Target, an exonuclease domain-containing protein: MSRDNYYRSLLVKLITDNTLILDTETTGLDEKAEIIEVSIIDLKGNVLLDTLIKPKRKIPVDAINIHGITNEMVKDAPLWEDIYKEFRKIVKSADLVFIYNERYDKRLIMQTCRLSEVPSPTFKSACVMKLMAQWNGEKKRNGEYLFKSLDFIARLRKVQIEGQKHRSLTDCKTVLSIINSFLNL

Starting binder, a 70-residue minibinder: QTESPRRLFARLFKRKGPVTDADREAIRRVLAPLEAARAAGRPAPDDTVGTLTPEETENHIRQFRALLAQ

Backbone model:
């Protein structure tokens, strides 16, 4: 059995009719960072949530340089607390939420919830970055799998990136295309 | 020689992955001059923009310290 067939079988076991993909864009990597864009899609490609979010703090120029989301773009966007109930309903209804870098996005959800004084929802998720590191098989000197970027995995799976890179909906669709590359064997 | 603070942040922010030992070394090399510039009240140099503002310097220090703590 090929590596691809093994991971297809694994994905088939994880996936239901209520499996979602989530991605965010944020203001940074530290404990004060907050979500400024969130997208959630299903495995059919239907968009369940796709919104900019007005942060409590200005977006640093270095983050803008990566994702292109400016302070002007979010000036009239909803606050996290304005979309929180819809966000919670969607993620709590899911059997599983695929997230490329699960640890990072879940931390940012928790931080953003804390800053907005709403409870952080619990929900089931799986890390696509870890699954792809295992599939790719490269290891560090200590024997741990070497994590790869979404762009790197997309290139290895020969999937096209449709839209502006480093925007949350584009990245959700890229993750979906990677998953579909295994399922369509 | 020493990677600019802006280039290093961009590379780490795009990847959003776990910080490697090589990343930690790069961060330490960049962080020391940033902290020295802040302490001296001087603009921190950056090859991409000439100098960082005090706000940019403080933000980079915060970002890099958070990454080292992970």
């Amino acid at each position: 059995m090929s590596r691809d067939n093994y991971y297809r079988s694994l994905l088939v076991k994880l996936i239901t009719d209520n499996t979602l993909i989530l991605d965010t864009e944020t203001t940074g990597l530290d404990e004060k960072a907050e979500i400024i864009e969130v997208s959630i899609i299903d495995l059919k490609g239907n968009v369940l949530l796709d919104t900019l979010i007005k942060p409590k703090r200005k977006i640093p120029v270095d983050a803008i340089n990566i994702h292109g989301i400016t302070n002007e773009m979010v000036k009239d966007a909803p606050l996290w607390e304005d979309i929180y109930k819809e966000f919670r309903k969607i993620v709590k209804s899911a059997d599983l939420v695929f997230i490329y870098n699960e640890r990072y996005d879940k931390r940012l959800i928790m931080q953003t919830c804390r800053l907005s004084e709403v409870p952080s929802p619990t929900f089931k998720s799986a890390c696509v970055m870890k699954l792809m590191a295992q599939w790719n098989g490269e290891k560090k000197r200590n024997g741990e799998y070497l994590f790869k970027s979404l762009d790197f995995i997309a290139r290895l799976r020969k999937v096209q990136i449709e839209g502006q890179k480093h925007r949350s909906l584009t990245d959700c669709k890229t993750v979906l295309s990677i998953i579909n590359s295994f399922l369509n064997l | 020689q020493t990677e600019s603070p802006r280039r290093l942040f961009a590379r780490l922010f795009k990847r959003k992955g776990p910080v490697t030992d090589a990343d930690r070394e790069a961060i330490r090399r960049v962080l020391a001059p940033l902290e020295a510039a802040r302490a001296a009240g001087r603009p921190a140099p950056d090859d991409t923009v000439g100098t960082l503002t005090p706000e940019e310097t403080e933000n980079h220090i915060r970002q890099f310290r958070a990454l080292l703590a992970q």

The site combines a hydrophobic patch with several acidic groups. On the target, Leu29, Ala63 and Ile66 form the patch, flanked by Asp30 and Asp62, and the binder's first helix covers it with Phe9 and Phe13. From the following binder loop, Lys16 reaches the target's Glu25, Asn101 and Tyr104, while Pro18 rests on target Met129 and Phe147. The binder's third helix runs alongside target Leu29 and Asp30. All structures here are modeled, so every effect on binding is a prediction rather than a measurement.

The first trial changes binder Phe9 to Trp and His60 to Phe, and predicted affinity is higher. Trp9 keeps the contacts with target Leu29 and Asp62, and its larger ring also reaches Ala63. In the third helix, Phe60 gives up the histidine's hydrogen bond to target Asp62 and only grazes that residue. Fuller coverage of the patch is a plausible explanation, although neither mutation is tested alone. Both enter the baseline, the best design so far, on which each new trial is built.

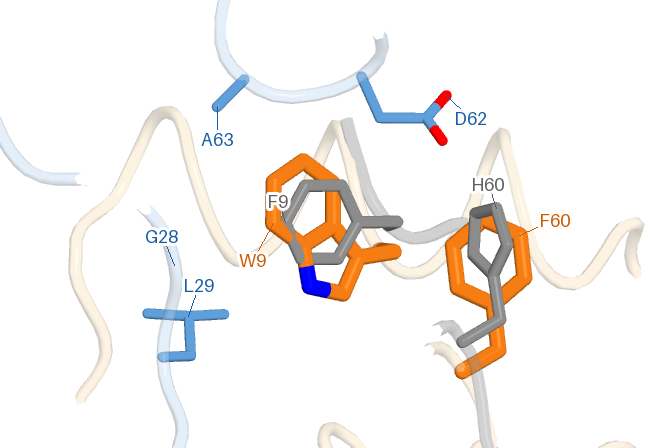
Binder Phe9 to Trp and His60 to Phe near target Leu29, Asp62 and Ala63, with old side chains gray, new ones orange and target residues blue. These views use one predicted model apiece and draw its polar contacts as dashes; the description keeps to bonds found in a majority of the models.

Arg6 to His with Gln63 to Arg is strongly disfavored by the calculation. In the baseline, binder Arg6 forms a salt bridge with target Asp62, and binder Gln63 hydrogen bonds to target Asp30 and the Leu29 backbone. The variant cannot be placed reliably, so its contacts are unknown. A short, mostly neutral histidine would probably replace the salt bridge poorly.

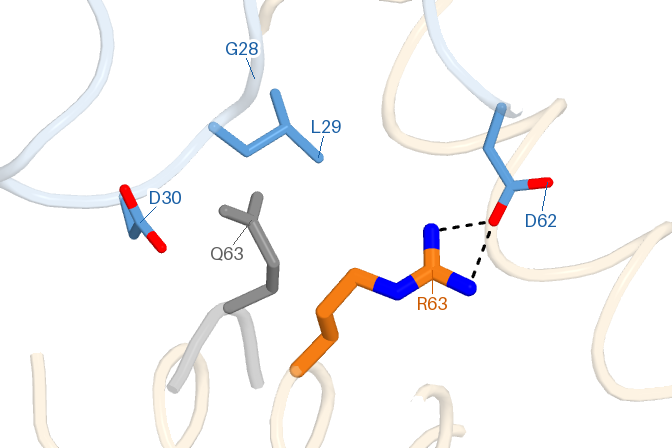
Binder Gln63 to Arg, with target Gly28, Leu29, Asp30 and Asp62.

Changing Trp9 to Arg and Lys16 to His is expected to reduce affinity sharply. Again the model gives no trustworthy pose. The pair puts a charge where an aromatic ring covered target Leu29, and removes the lysine that pairs with target Glu25 and hydrogen bonds to the Thr24 backbone. Either could be costly.

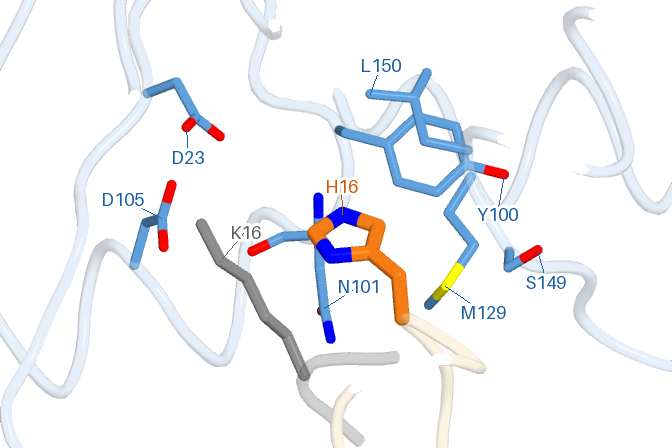
Binder Lys16 to His, overlaid on the baseline pose, among target Asp23, Asn101 and Asp105.

With Trp9 to Leu and Phe13 to Ile, predicted affinity is much lower. Binder Phe13 normally nestles between the target's Thr27 to Leu29 loop and its helical Ala63, Ile66 and His67. The variant's placement is uncertain, but since both replacements are hydrophobic, the result suggests that the patch needs the size or flat shape of at least one ring.

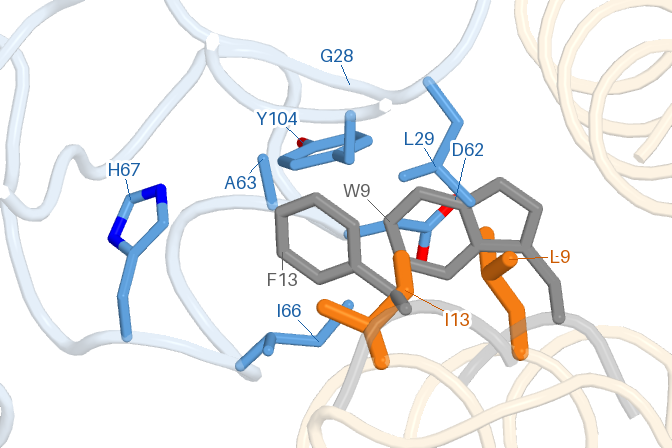
Binder Trp9 to Leu and Phe13 to Ile, with target Leu29, Ala63, Ile66 and His67.

Next come Trp9 to Ile and Pro18 to Arg, which the calculation disfavors. Ile9 still meets target Leu29 and Asp62 but no longer reaches Ala63, while Arg18 lies on target Met129 and Phe147 as proline did. Polar contacts also shift, with binder Gln63 losing its hydrogen bond to target Asp30. The thinner coverage at position 9 may contribute.

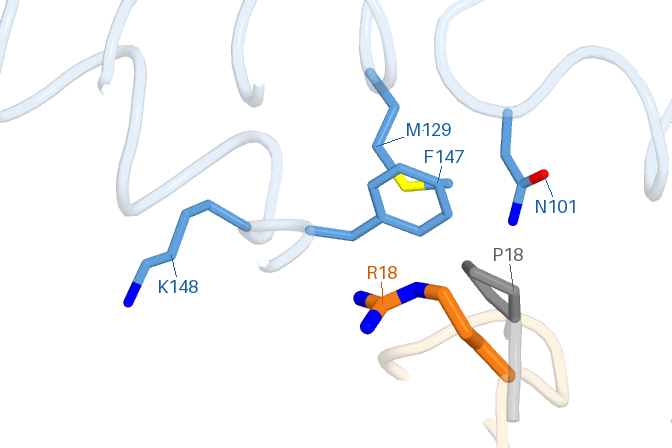
Binder Pro18 to Arg beside target Met129, Phe147 and Lys148.

In the binder's third helix, Arg62 to Tyr and Gln63 to Glu give a far lower predicted affinity. Tyr62 gains a hydrogen bond to target Glu31 and removes a positive charge near Lys32, but the salt bridge to Asp30 is gone. Glu63 keeps the bond to the target's Leu29 backbone, yet sets a negative charge beside Asp30, where glutamine made a hydrogen bond. Attraction to this aspartate has probably turned into repulsion.

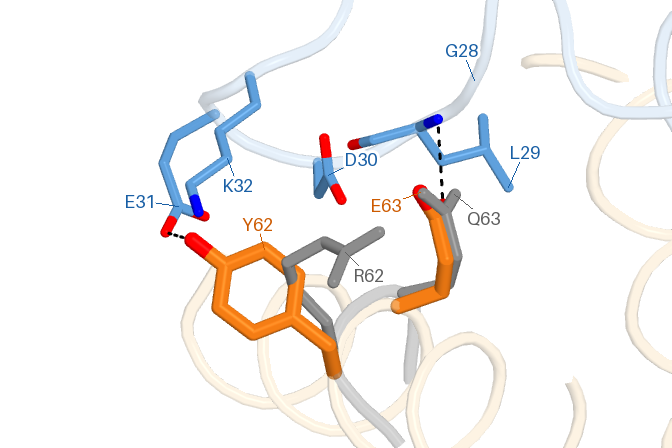
Binder Arg62 to Tyr and Gln63 to Glu along target Leu29, Asp30, Glu31 and Lys32.

Trp9 to Met, paired with Leu67 to Val, is expected to reduce affinity greatly. Met9 only brushes target Leu29 and Asp62 and misses Ala63. Val67, in the third helix, still touches target Leu29, and binder Gln63 regains a hydrogen bond to the target's Asp30 backbone. That apparently cannot make up for shrinking both side chains around the leucine.

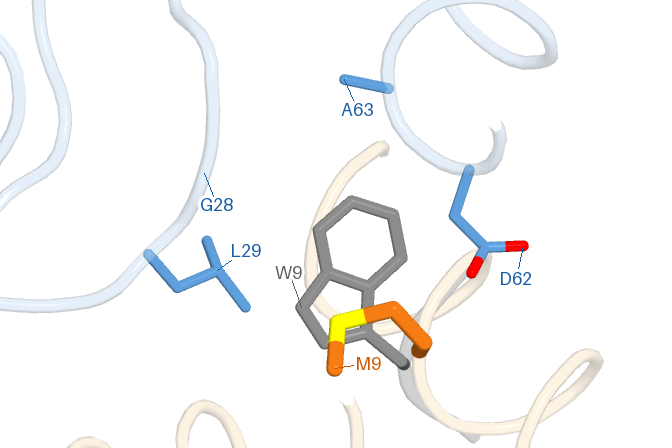
Binder Trp9 to Met, with target Leu29, Asp62 and Ala63.

Leu12 to Ile and Phe60 to His leave predicted affinity about the same. Ile12, in the first helix, settles against target Leu29, which the old side chain hardly reached, and His60 restores the hydrogen bond to target Asp62. Binder Lys16 meanwhile loses its salt bridge to target Glu25. These exchanges bring no clear net benefit, and the baseline stays as it is.

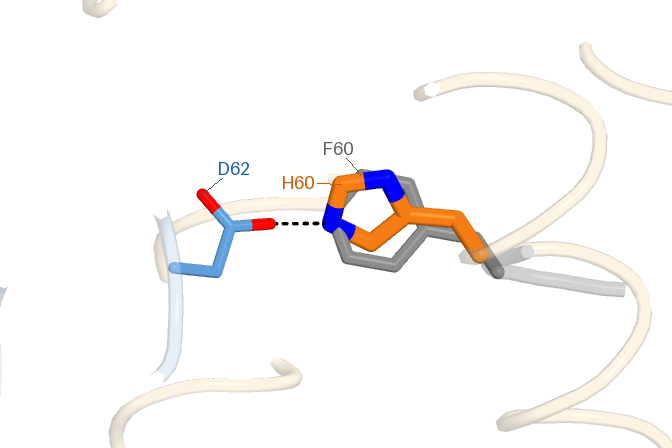
Binder Phe60 to His next to target Asp62.

The calculation heavily disfavors Leu12 to Trp with Gln63 to Leu. No dependable pose emerges, so any explanation is tentative. A leucine side chain cannot make the glutamine's hydrogen bonds to the target loop, and tryptophan may be too bulky beside target Leu29.

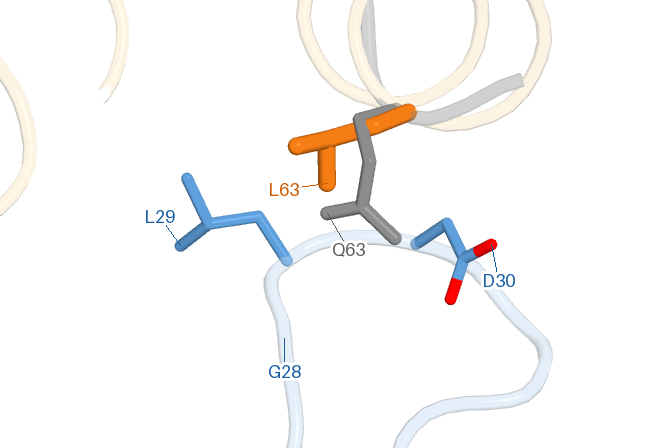
Binder Gln63 to Leu, overlaid on the baseline pose, with target Gly28, Leu29 and Asp30.

For Arg6 to Asn and Lys16 to Thr, predicted affinity is far lower. Long, positive side chains become short, neutral ones, unable to form the baseline's salt bridges with target Asp62 and Glu25. The model does not settle on a convincing complex, but lost charge complementarity is a reasonable inference.

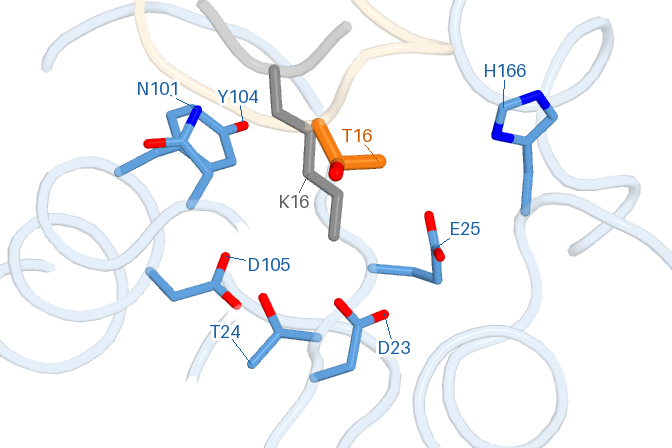
Binder Lys16 to Thr among target Asp23, Thr24, Glu25 and Asp105.

Within the binder loop, Lys16 to Tyr and Gly17 to Trp are expected to reduce affinity substantially. Tyr16 leaves the lysine's partners, instead touching target Leu150 and hydrogen bonding to Asp171. Trp17 contacts target Leu29, Asn101 and Tyr104 but lacks the glycine's backbone hydrogen bond to Asn101, and binder Trp9 loses contact with target Leu29. The new rings seem to gain their contacts at the expense of the existing arrangement.

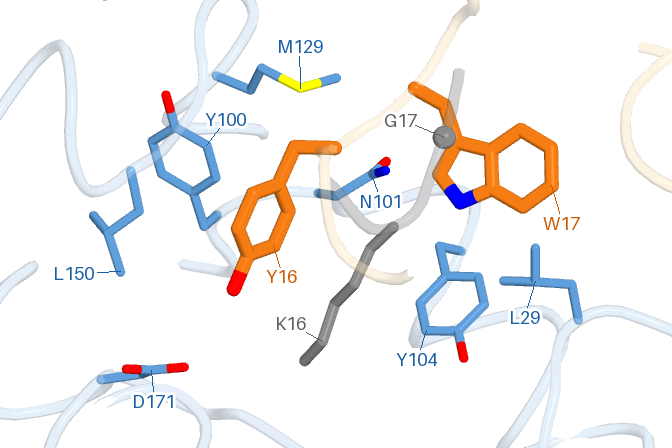
Binder Lys16 to Tyr and Gly17 to Trp, with target Leu29, Asn101, Tyr104, Leu150 and Asp171.

Arg6 to Tyr with Pro18 to Ile is strongly disfavored in the calculation. Tyr6 stays against target Asp62 and hydrogen bonds to Asn65, but cannot form a salt bridge. Ile18 simply keeps the proline's partners, and binder Lys16 loses its pairing with target Glu25. Removing the charge at position 6 is a likely cost, though a beta-branched residue may also suit the loop poorly.

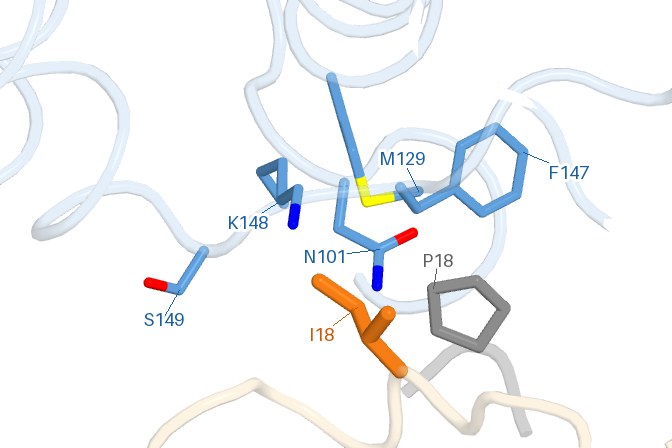
Binder Pro18 to Ile beside target Met129, Phe147 and Lys148.

Pro18 to Met and Phe60 to Leu are expected to enhance affinity. The long, flexible Met18 retains target Met129 and Phe147 and extends to Lys148, whereas Leu60 makes no persistent contact. Binder Lys16 loses its salt bridge to target Glu25 and its backbone bond to Asn101, but in this model pairs with target Asp23 and Asp105, so Glu25 itself appears dispensable. Methionine's reach may explain the gain, though the trial does not separate the mutations. Both join the baseline.

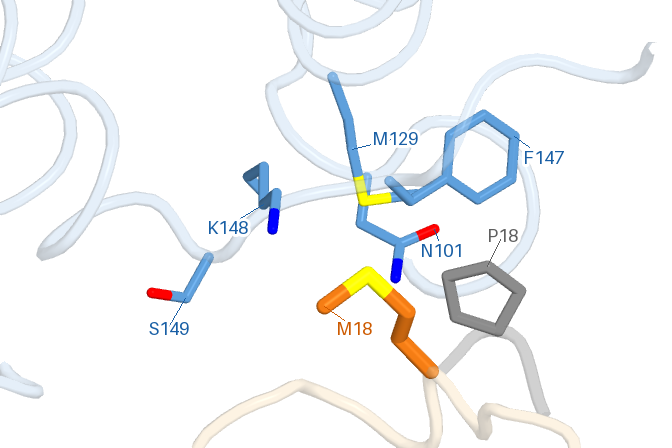
Binder Pro18 to Met beside target Met129, Phe147 and Lys148.

Predicted affinity falls steeply with Gly17 to Tyr and Met18 to Ile. Tyr17 lies against target Leu29 and Tyr104, where glycine made almost no contact. However, Ile18 falls short of target Lys148, and binder Phe13 loses target Thr27. As with tryptophan earlier, a ring at position 17 may disturb how its neighbors sit.

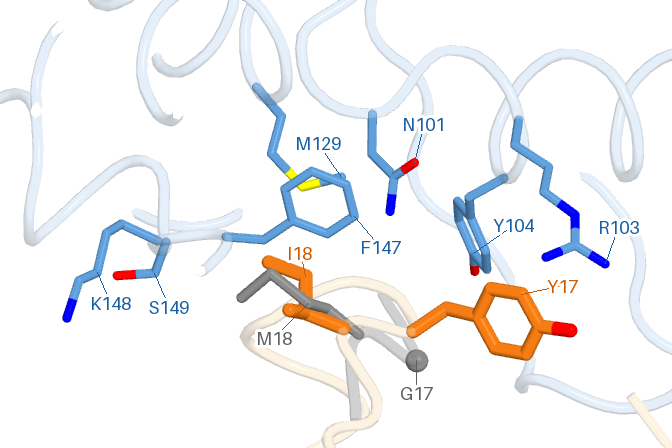
Binder Gly17 to Tyr and Met18 to Ile, with target Tyr104, Met129, Phe147 and Lys148.

Lys16 to Arg together with Met18 to Glu is roughly neutral in the calculation. Arg16 forms salt bridges with target Asp23 and Glu25 and keeps the hydrogen bond to the Thr24 backbone. Glu18 loses target Lys148 but remains on Met129 and Phe147, adding a salt bridge to Arg103 and a hydrogen bond to Asn101. Keeping a long cation at position 16 probably helps make this pair tolerable. Neither mutation is carried forward.

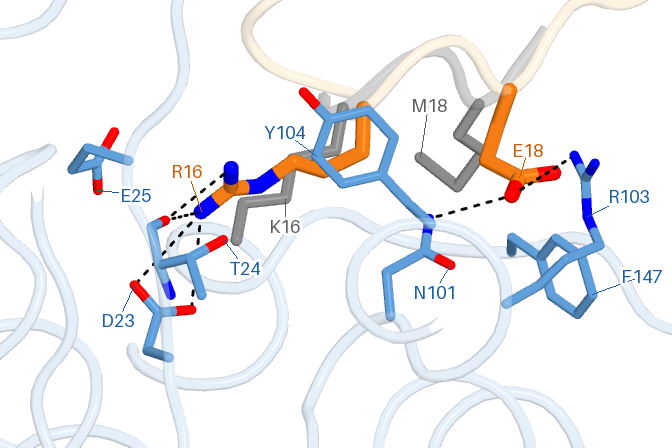
Binder Lys16 to Arg and Met18 to Glu, with target Asp23, Glu25, Asn101 and Arg103.

Pro33 to Gln and Leu60 to Phe are favored by the calculation. Position 33, in the binder's second helix, has no stable target contact before or after, and Phe60 only skims target Asp62. Elsewhere, binder Arg6 packs against that aspartate again, and binder Arg15 and Lys16 gain backbone hydrogen bonds to target Asn101. The mutated residues' own contacts do not explain the result, although replacing a proline could steady the helix. Both mutations are kept.

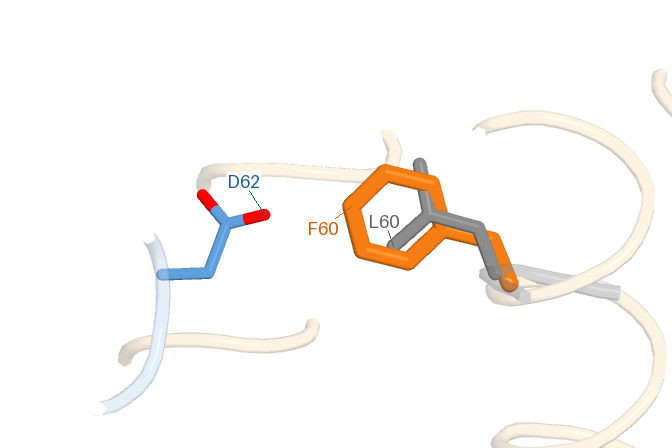
Binder Leu60 to Phe next to target Asp62.

That design is the best of the run, with a confidently modeled interface and a much higher predicted affinity than the start. It carries Phe9 to Trp, Pro18 to Met, Pro33 to Gln and His60 to Phe.

Final binder: QTESPRRLWARLFKRKGMVTDADREAIRRVLAQLEAARAAGRPAPDDTVGTLTPEETENFIRQFRALLAQ

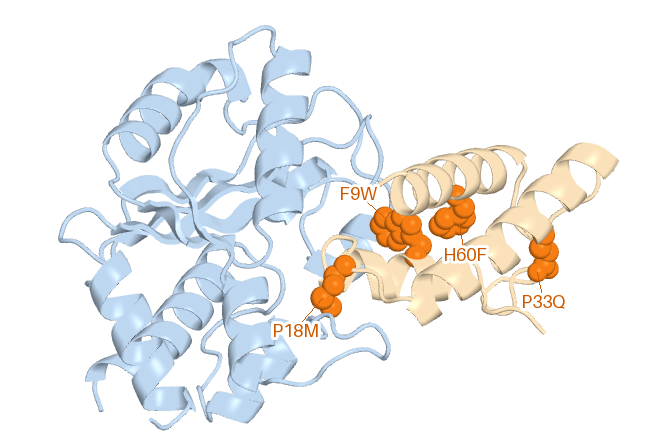
The final complex, with the target pale blue, the binder pale orange and side chains that differ from the start as orange spheres.

Because the mutations came in pairs, the preferences at single positions are inferences. The predictions favor large aromatics, binder Trp9 and Phe13, over the target's Leu29 and Ala63 patch, with binder Leu67 at its edge. Around that core they favor partners for the target's acids: Arg6 for target Asp62, lysine or arginine at 16 for the cluster around target Asp23, and Arg62 with the hydrogen-bonding Gln63 for target Asp30. At binder position 18, methionine suits the target's Met129, Phe147 and Lys148 surface, while position 60 is peripheral and accepts several side chains.

The predictions argue against trading the core rings for smaller aliphatic or charged residues, removing the positive charge at binder positions 6, 16 or 62, and placing an acid beside target Asp30. They also disfavor designs with a bulky ring in place of binder Gly17 or an isoleucine at 18, even when those designs make new contacts.